# Substitutions in a nanobody directed at CheW

The target is the chemotaxis protein CheW from Methylophaga sp.

Target sequence: MSDLKQIADHENALDLYFNDMFAEPMHDIVTSQAKHVTKDDHSTAFQALLIDINGLQLAIRTEEVKAILPWPETSLEQTPDTAHNELVMGLYNYASQQLKVINTANIVLPLEHRHNLATPSFLIIIGQGNFALSCHKINTVINLLPEDIRWRKNMTSRPWLAGIAMKKNCSIVSLDGLVNLLSPINLA

Starting nanobody, numbered sequentially along the chain: QVQLQESGGGLVQAGGSLRLSCAASEHNDPIFIAGWFRQAPGKEREFVAAISTVNGSTYYADSVKGRFTISRDNAKRTQYLQMSSLKPEDTAVYYCAAQQYDTGRLPPEEYDYWGQGTQVTVSS

Structure prediction before any mutation:
Amino acid sequence: MSDLKQIADHENALDLYFNDMFAEPMHDIVTSQAKHVTKDDHSTAFQALLIDINGLQLAIRTEEVKAILPWPETSLEQTPDTAHNELVMGLYNYASQQLKVINTANIVLPLEHRHNLATPSFLIIIGQGNFALSCHKINTVINLLPEDIRWRKNMTSRPWLAGIAMKKNCSIVSLDGLVNLLSPINLA
Amino acid sequence: QVQLQESGGGLVQAGGSLRLSCAASEHNDPIFIAGWFRQAPGKEREFVAAISTVNGSTYYADSVKGRFTISRDNAKRTQYLQMSSLKPEDTAVYYCAAQQYDTGRLPPEEYDYWGQGTQVTVSS
């Protein structure tokens, strides 16, 4: 190996982060299977939309995607609640209701990759149309087989991360976990 | 910039079938809605069919439901319109179109890219 392998590479740094997401803390080794049973249907293949957050690929079930909109040309609306919440970028009006726009990068990226990001290119309306994800790039729709996913058992540290599909180099998003992450911060 | 090219148009007798194809150039911009429109002489361009590239949902104008089928091969970036039970009223220039977003809206102003059109003529 040459000395040049120490030259910083943003892609390599994100690869290391991706692999570290797979590791779980040693606590909670003794588990009750019944206590952590309500994951999404883990036995059935499903389709997912691959999105990219500054080099990190996320997979969102296509059935959870309601719309894919351009990033607004004007600033998102702010309230005192959203201004104090770094996980929310602001509010967006969609289908006669006001949606919280999730700061996806601030949730899923390592801290050193969260600053000075370009403006997102897309709003992805998710769930029952009551939240929006910010993202920079949308890739493609893939089929995910349950045997190719390593599902997380304990999601306390990263509740948005349901599992990892190593062959597809993507992290499976738990929509419920993502939304619940917002609840302690005065979810309206 | 996405370039769309139709093929498969031509002359067909009433009751016949025809399959239109539309290939998209290689592009960096995503396409989330693939669609077909048509325009008869002296009439406004009208919606025919659309398909979501994300979840495969299809949409049809009432005038073609049950006779036309839209499909998409995402790997080939190609959409198809299978036309059956053709009527003289189906005579028009057919345009493929695409949206780079999925807003849930289907009128022509929501489409960002358009093909050159291909003539379909249904003789009685």

Every structure and binding outcome here comes from prediction, and none has been measured.

## Trial 1: P107G

Binder P107 lies in CDR3 and has no steady contact with the target. The call for P107G is that predicted binding goes up, and the variant replaces the starting design as the baseline.

Glycine makes no steady contact either, and binder D102 stops packing against target I68. The contacts do not explain the gain, though replacing a rigid proline with a flexible glycine may let the loop settle more comfortably.

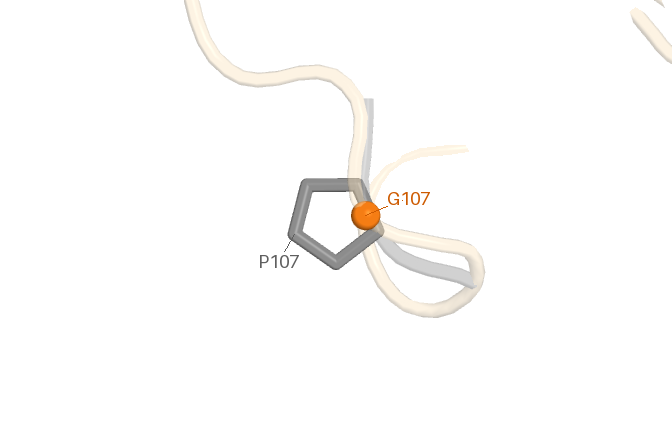
P107G, with the old side chain in gray and the new residue in orange; target residues, blue in close-ups, are too distant to appear here. The close-ups each come from a single predicted structure, whose polar contacts are dashed; the discussion ignores those that don't recur across predictions.

## Trial 2: Y101F

Binder Y101, in CDR3, rests against target L69, P70 and F122. Phenylalanine keeps its ring and omits its hydroxyl. Put simply, Y101F is predicted to make the binder hold the target far less tightly, and the baseline keeps tyrosine.

The variant cannot be placed on the target with confidence. This suggests that the hydroxyl matters, although the tyrosine's contacts reveal no hydrogen-bond partner for it.

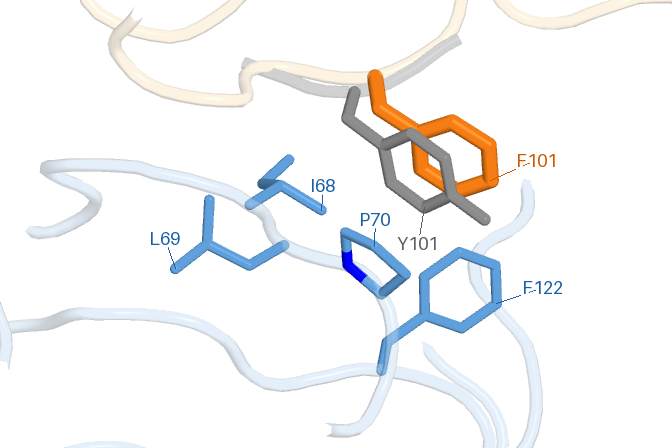
Y101F with target I68, L69, P70 and F122.

## Trial 3: D102T

Binder D102, also in CDR3, forms a main-chain hydrogen bond with the backbone of target I68, a strand residue. The D102T variant is predicted to engage the target much less strongly than the baseline does, and is set aside.

No reliable binding geometry emerges. Threonine has the same backbone groups, so the loss may reflect the missing charge or the effect of a branched side chain on the loop's shape.

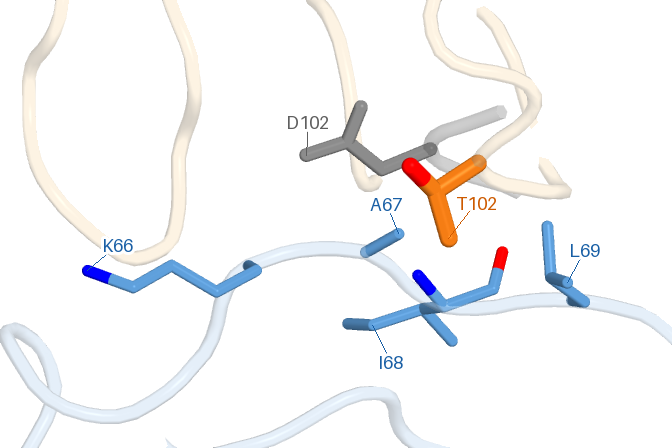
D102T laid onto the baseline pose, with target K66, A67, I68 and L69.

## Trial 4: V54N

In CDR2, binder V54 touches target T62, in a helix, and V65, in a loop. The expected effect of V54N on affinity is strongly detrimental, so valine stays.

The model finds no convincing placement for this variant. A polar amide is costly to bury without hydrogen-bond partners, which probably makes it a poor replacement for valine against this largely nonpolar patch.

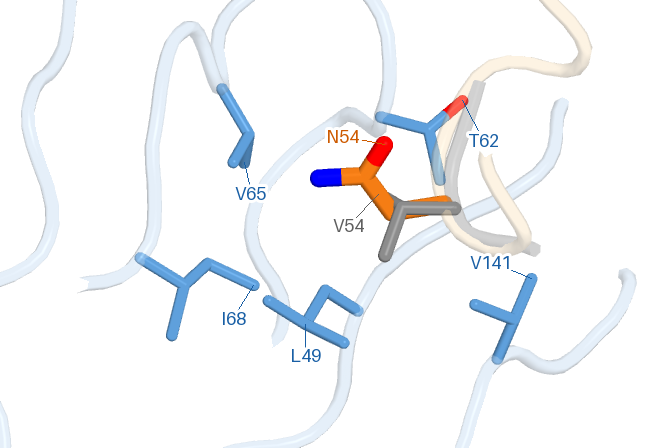
V54N superimposed on the baseline pose, with target L49, T62, V65, I68 and V141.

## Trial 5: P108E

Binder P108, in CDR3, makes no lasting contact with the target. With P108E, predicted binding remains about level with the baseline, and the substitution is not carried forward.

Glutamate finds no steady partner either, which may be why its added charge matters so little.

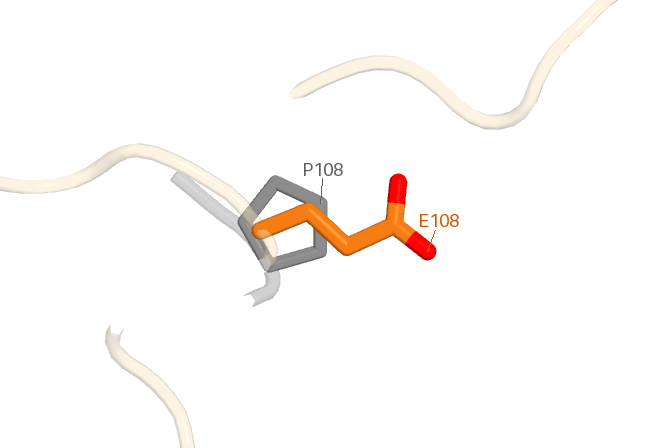
P108E, with no target residue near enough to draw.

## Trial 6: N55R

Binder N55, in CDR2, lies against target T62. Arginine brings a longer, positively charged side chain. For N55R, the computed call is that binding is up, and this variant becomes the baseline.

R55 packs against target V65 and K66 and donates a hydrogen bond to the K66 backbone, while binder V54 gains contact with target V141. Arginine's reach probably helps, since its aliphatic stem can lie along a surface while its tip finds a carbonyl oxygen. No salt bridge appears.

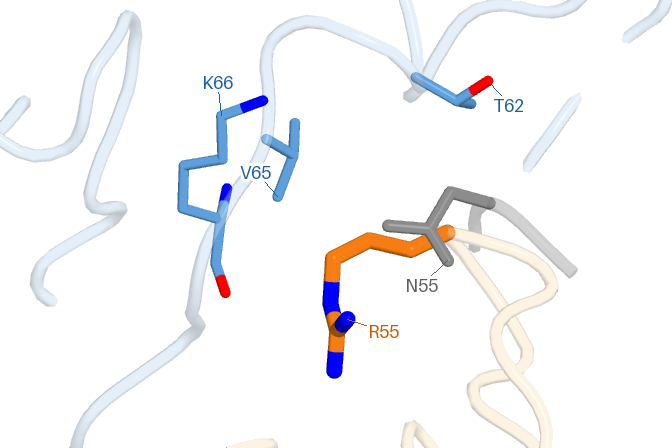
N55R with target T62, V65 and K66.

## Trial 7: V54I

Binder V54 now sits among target L49, T62, V65 and V141. Isoleucine enlarges it by a methylene group. In plain terms, V54I makes the modelled binder stick much less tightly, and valine is retained.

I54 touches target T62 and I68, giving up valine's other partners, and binder R55 loses its packing against target V65 and K66. Taken with V54N, this suggests a site that selects for size as well as nonpolar character, where extra bulk disturbs the neighbouring residue too.

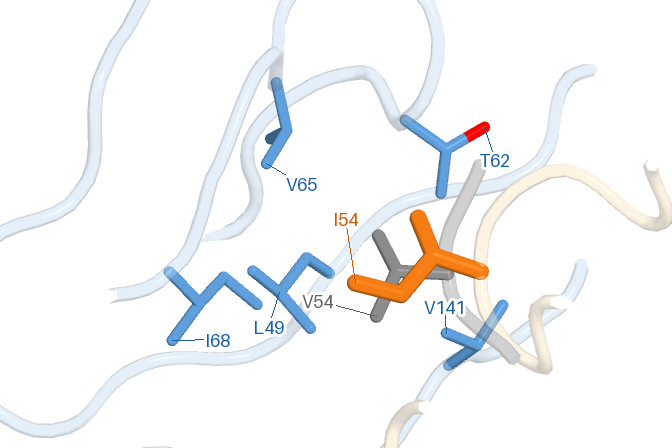
V54I with target L49, T62, V65, I68 and V141.

## Trial 8: P108E

The CDR3 substitution P108E recurs, now in a binder carrying R55, where P108 still has no steady target contact. The variant is predicted to engage the target about as strongly as the baseline does, and proline stays.

Glutamate again makes no lasting contact, so the altered CDR2 seems to have little bearing on this position.

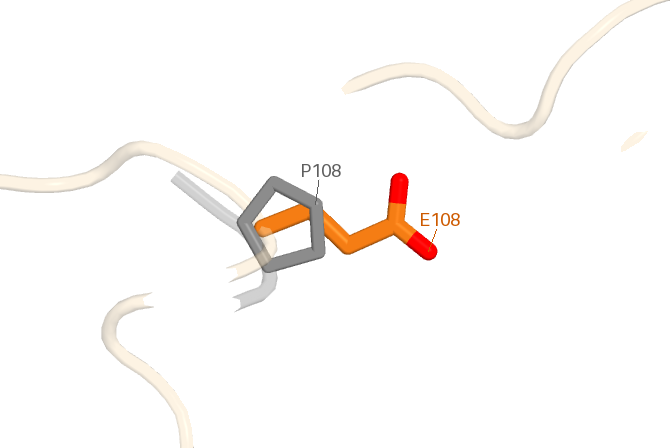
P108E in close-up, with no target residue within drawing distance.

## Trial 9: D102V

In this baseline, binder D102 both packs against target I68 and shares a backbone hydrogen bond with it. The predicted effect of D102V on affinity is severely detrimental, and the baseline is unchanged.

The variant has no dependable pose. Valine, like threonine, is uncharged and branches next to the backbone, and either feature could unsettle the loop.

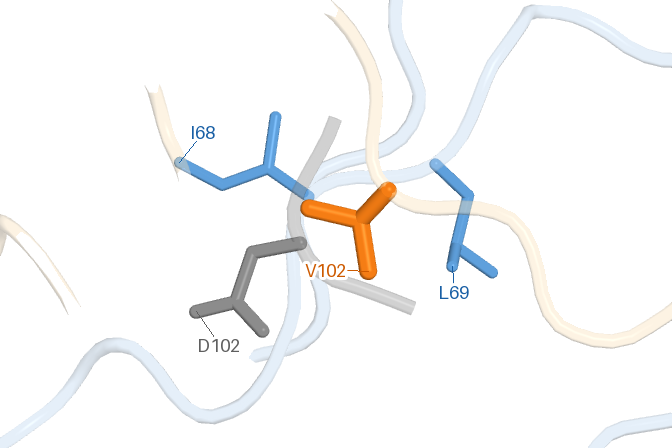
D102V laid onto the baseline pose, with target I68 and L69.

## Trial 10: Y101V

Y101V puts a small aliphatic group in place of the binder ring that meets target L69, P70 and F122. Relative to the baseline, computed binding deteriorates sharply, so tyrosine is kept.

The binder's position on the target becomes uncertain. Valine is hydrophobic, but it lacks the hydroxyl and is probably too short to cover the same surface.

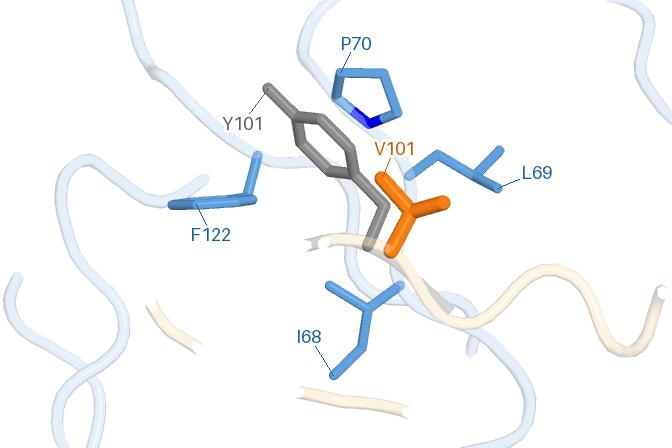
Y101V with target I68, L69, P70 and F122.

## Trial 11: D102F

D102F introduces an aromatic ring where the binder's aspartate touches target I68 and pairs with its backbone. The prediction here is that binding is far down, and the substitution is dropped.

No trustworthy arrangement of the complex results. Phenylalanine does not branch next to the backbone, so branching alone cannot account for the losses at this position.

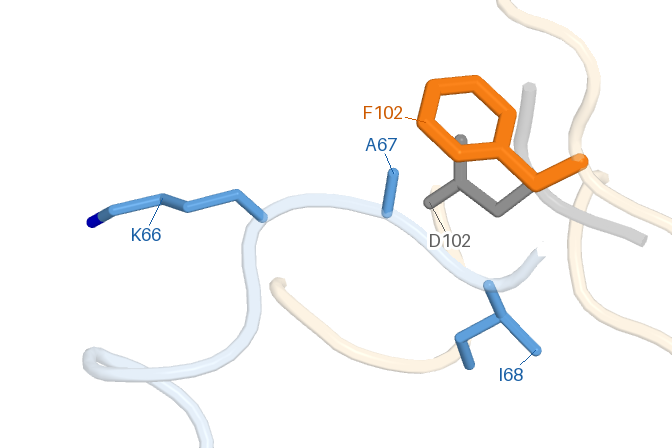
D102F superimposed on the baseline pose, with target K66, A67 and I68.

## Trial 12: F32L

Binder F32, in CDR1, packs against target I68 and I138, both in strands. Simply put, F32L is expected to make the binder hold the target more tightly, and it joins the baseline.

Leucine keeps the same partners, and binder P30, already against target F122, now reaches I138 as well. A smaller, more pliable hydrophobic side chain may fit the isoleucines better and let CDR1 draw closer.

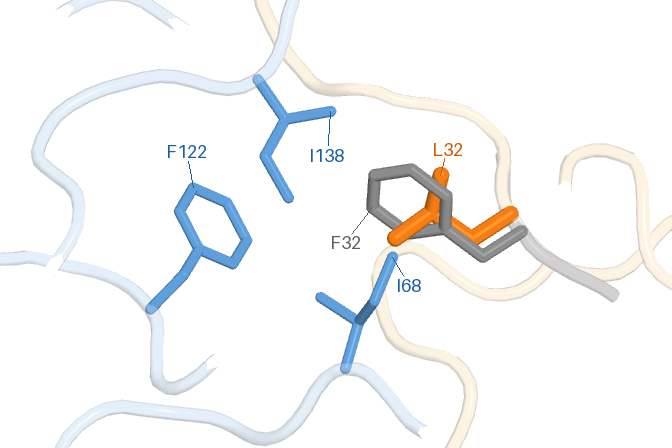
F32L with target I68, F122 and I138.

## Trial 13: Y101I

Binder Y101 still lies across target L69, P70 and F122. The Y101I variant is computed to engage the target far less strongly than the baseline does, and is not adopted.

Its binding geometry is unresolved. Isoleucine offers more nonpolar bulk than valine, but this apparently cannot replace a flat ring tipped with a hydroxyl.

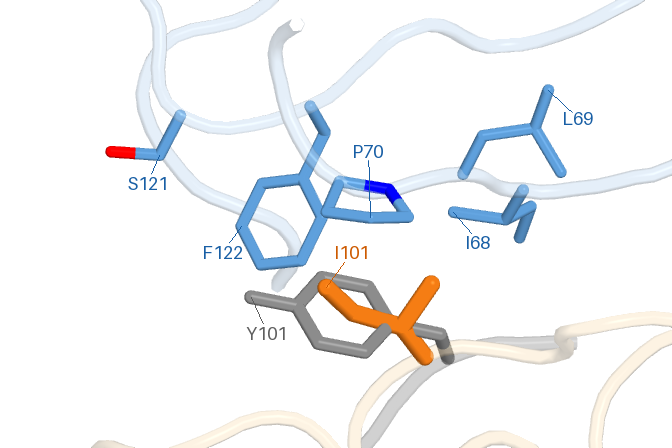
Y101I laid onto the baseline pose, with target I68, L69, P70, S121 and F122.

## Trial 14: Y101S

Y101S leaves the binder a hydroxyl but removes the ring that contacts target L69, P70 and F122. Its modelled effect on affinity is highly detrimental, and tyrosine remains.

Serine only grazes target I68 and P70, and binder T103 loses its contact with target L69. Since neither phenylalanine nor serine stands in for tyrosine, the position seems to need the ring and hydroxyl together.

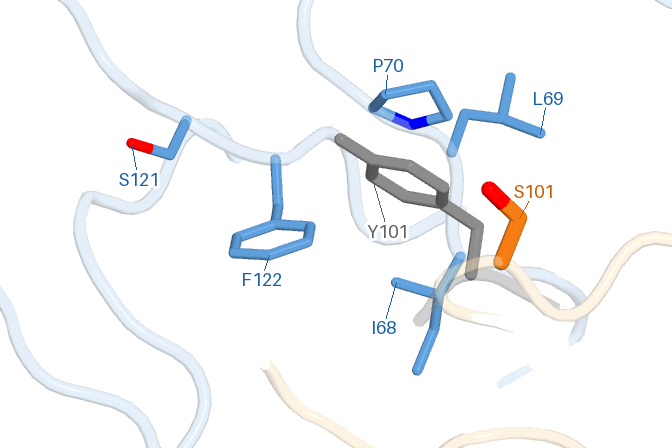
Y101S with target I68, L69, P70, S121 and F122.

## Trial 15: R55N

Binder R55 packs against target V65 and K66, though its earlier hydrogen bond is not evident in this baseline. R55N restores the starting residue. Predicted binding deteriorates greatly against the baseline, so arginine stays.

Asparagine has no steady target contact, and binder V54 loses touch with target L49. The reversal supports the inference that arginine's long side chain helps to seat this part of CDR2.

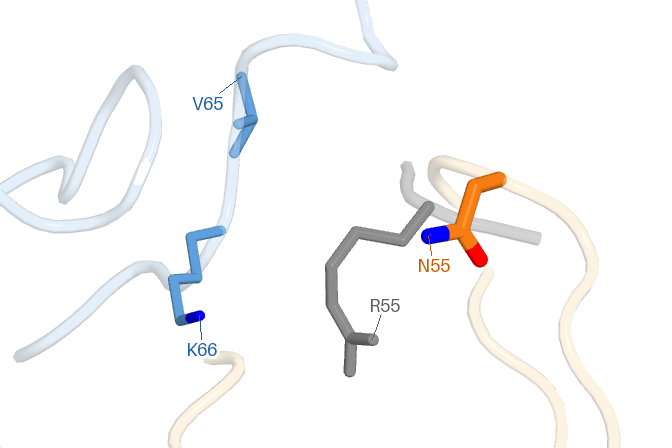
R55N with target V65 and K66.

## Trial 16: D102Q

Binder D102 now meets the target only through its backbone hydrogen bond with I68. Glutamine is also polar, but longer and neutral. The call for D102Q is that predicted binding falls steeply, and aspartate is retained.

The variant cannot be positioned with confidence. Polarity alone does not appear to supply what aspartate provides.

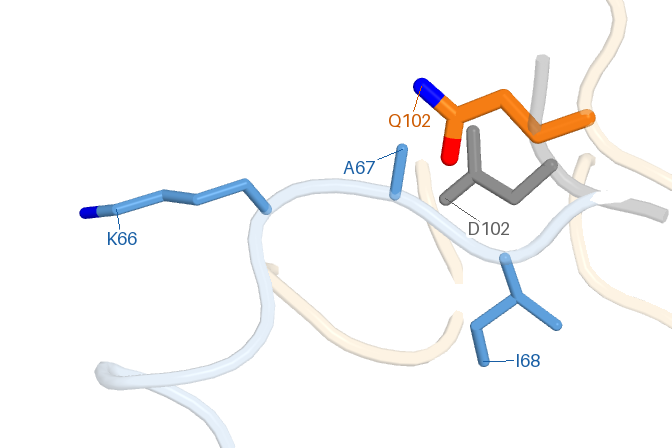
D102Q with target K66, A67 and I68.

## Trial 17: D102I

D102I places a branched hydrophobic side chain on the binder residue whose backbone pairs with target I68. In short, the binder is predicted to stick far less tightly, and the baseline stands.

I102 keeps the hydrogen bond and packs against target A67 and I68, but the binder shifts on the target. Binder R55 trades its packing against target V65 and K66 for hydrogen bonds to the backbones of target E63 and V65, and binder V54 loses target L49. The added local contacts seem to come at the expense of the fit in CDR2. Aspartate may help to hold CDR3 in shape, although the contacts do not show how.

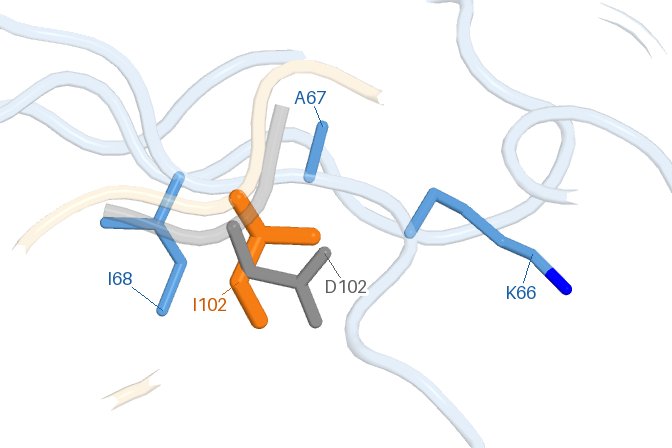
D102I, with the baseline binder laid onto the new pose beside target K66, A67 and I68.

## The design with F32L, N55R and P107G

The best design overall carries F32L, N55R and P107G. It is predicted to bind far better than the starting nanobody, and its interface is modelled with moderate confidence.

Final sequence: QVQLQESGGGLVQAGGSLRLSCAASEHNDPILIAGWFRQAPGKEREFVAAISTVRGSTYYADSVKGRFTISRDNAKRTQYLQMSSLKPEDTAVYYCAAQQYDTGRLGPEEYDYWGQGTQVTVSS

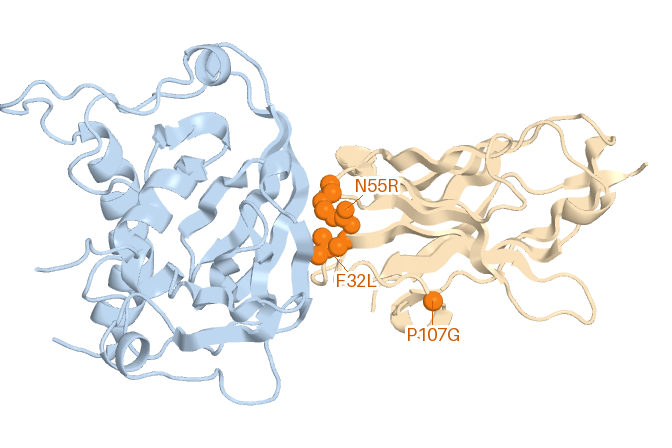
The whole final complex, with the target in pale blue, the binder in pale orange and the substitutions F32L, N55R and P107G as orange spheres.

## What CheW wants from a binder

The predictions favor a close fit to a mostly nonpolar surface, together with a backbone hydrogen bond to target I68. In the binder's CDR3, they favor tyrosine at 101 against target L69, P70 and F122, aspartate at 102 to carry that hydrogen bond, and glycine over proline at 107, away from the contacts. Binder position 108 accepts proline or glutamate about equally.

In CDR2, the preference is for compact, nonpolar valine at 54, among target L49, T62, V65 and V141, followed by a long arginine at 55 along target V65 and K66. In CDR1, leucine at 32 suits target I68 and I138 better than phenylalanine does. Binder P30 and T103 also contribute contacts, but alternatives to them are untested.

The changes to avoid, on these predictions, are removing the ring or hydroxyl of binder Y101, exchanging D102 for an uncharged residue, making V54 polar or larger, and shortening R55 to asparagine. Even substitutions as conservative as Y101F and V54I carry a large predicted cost.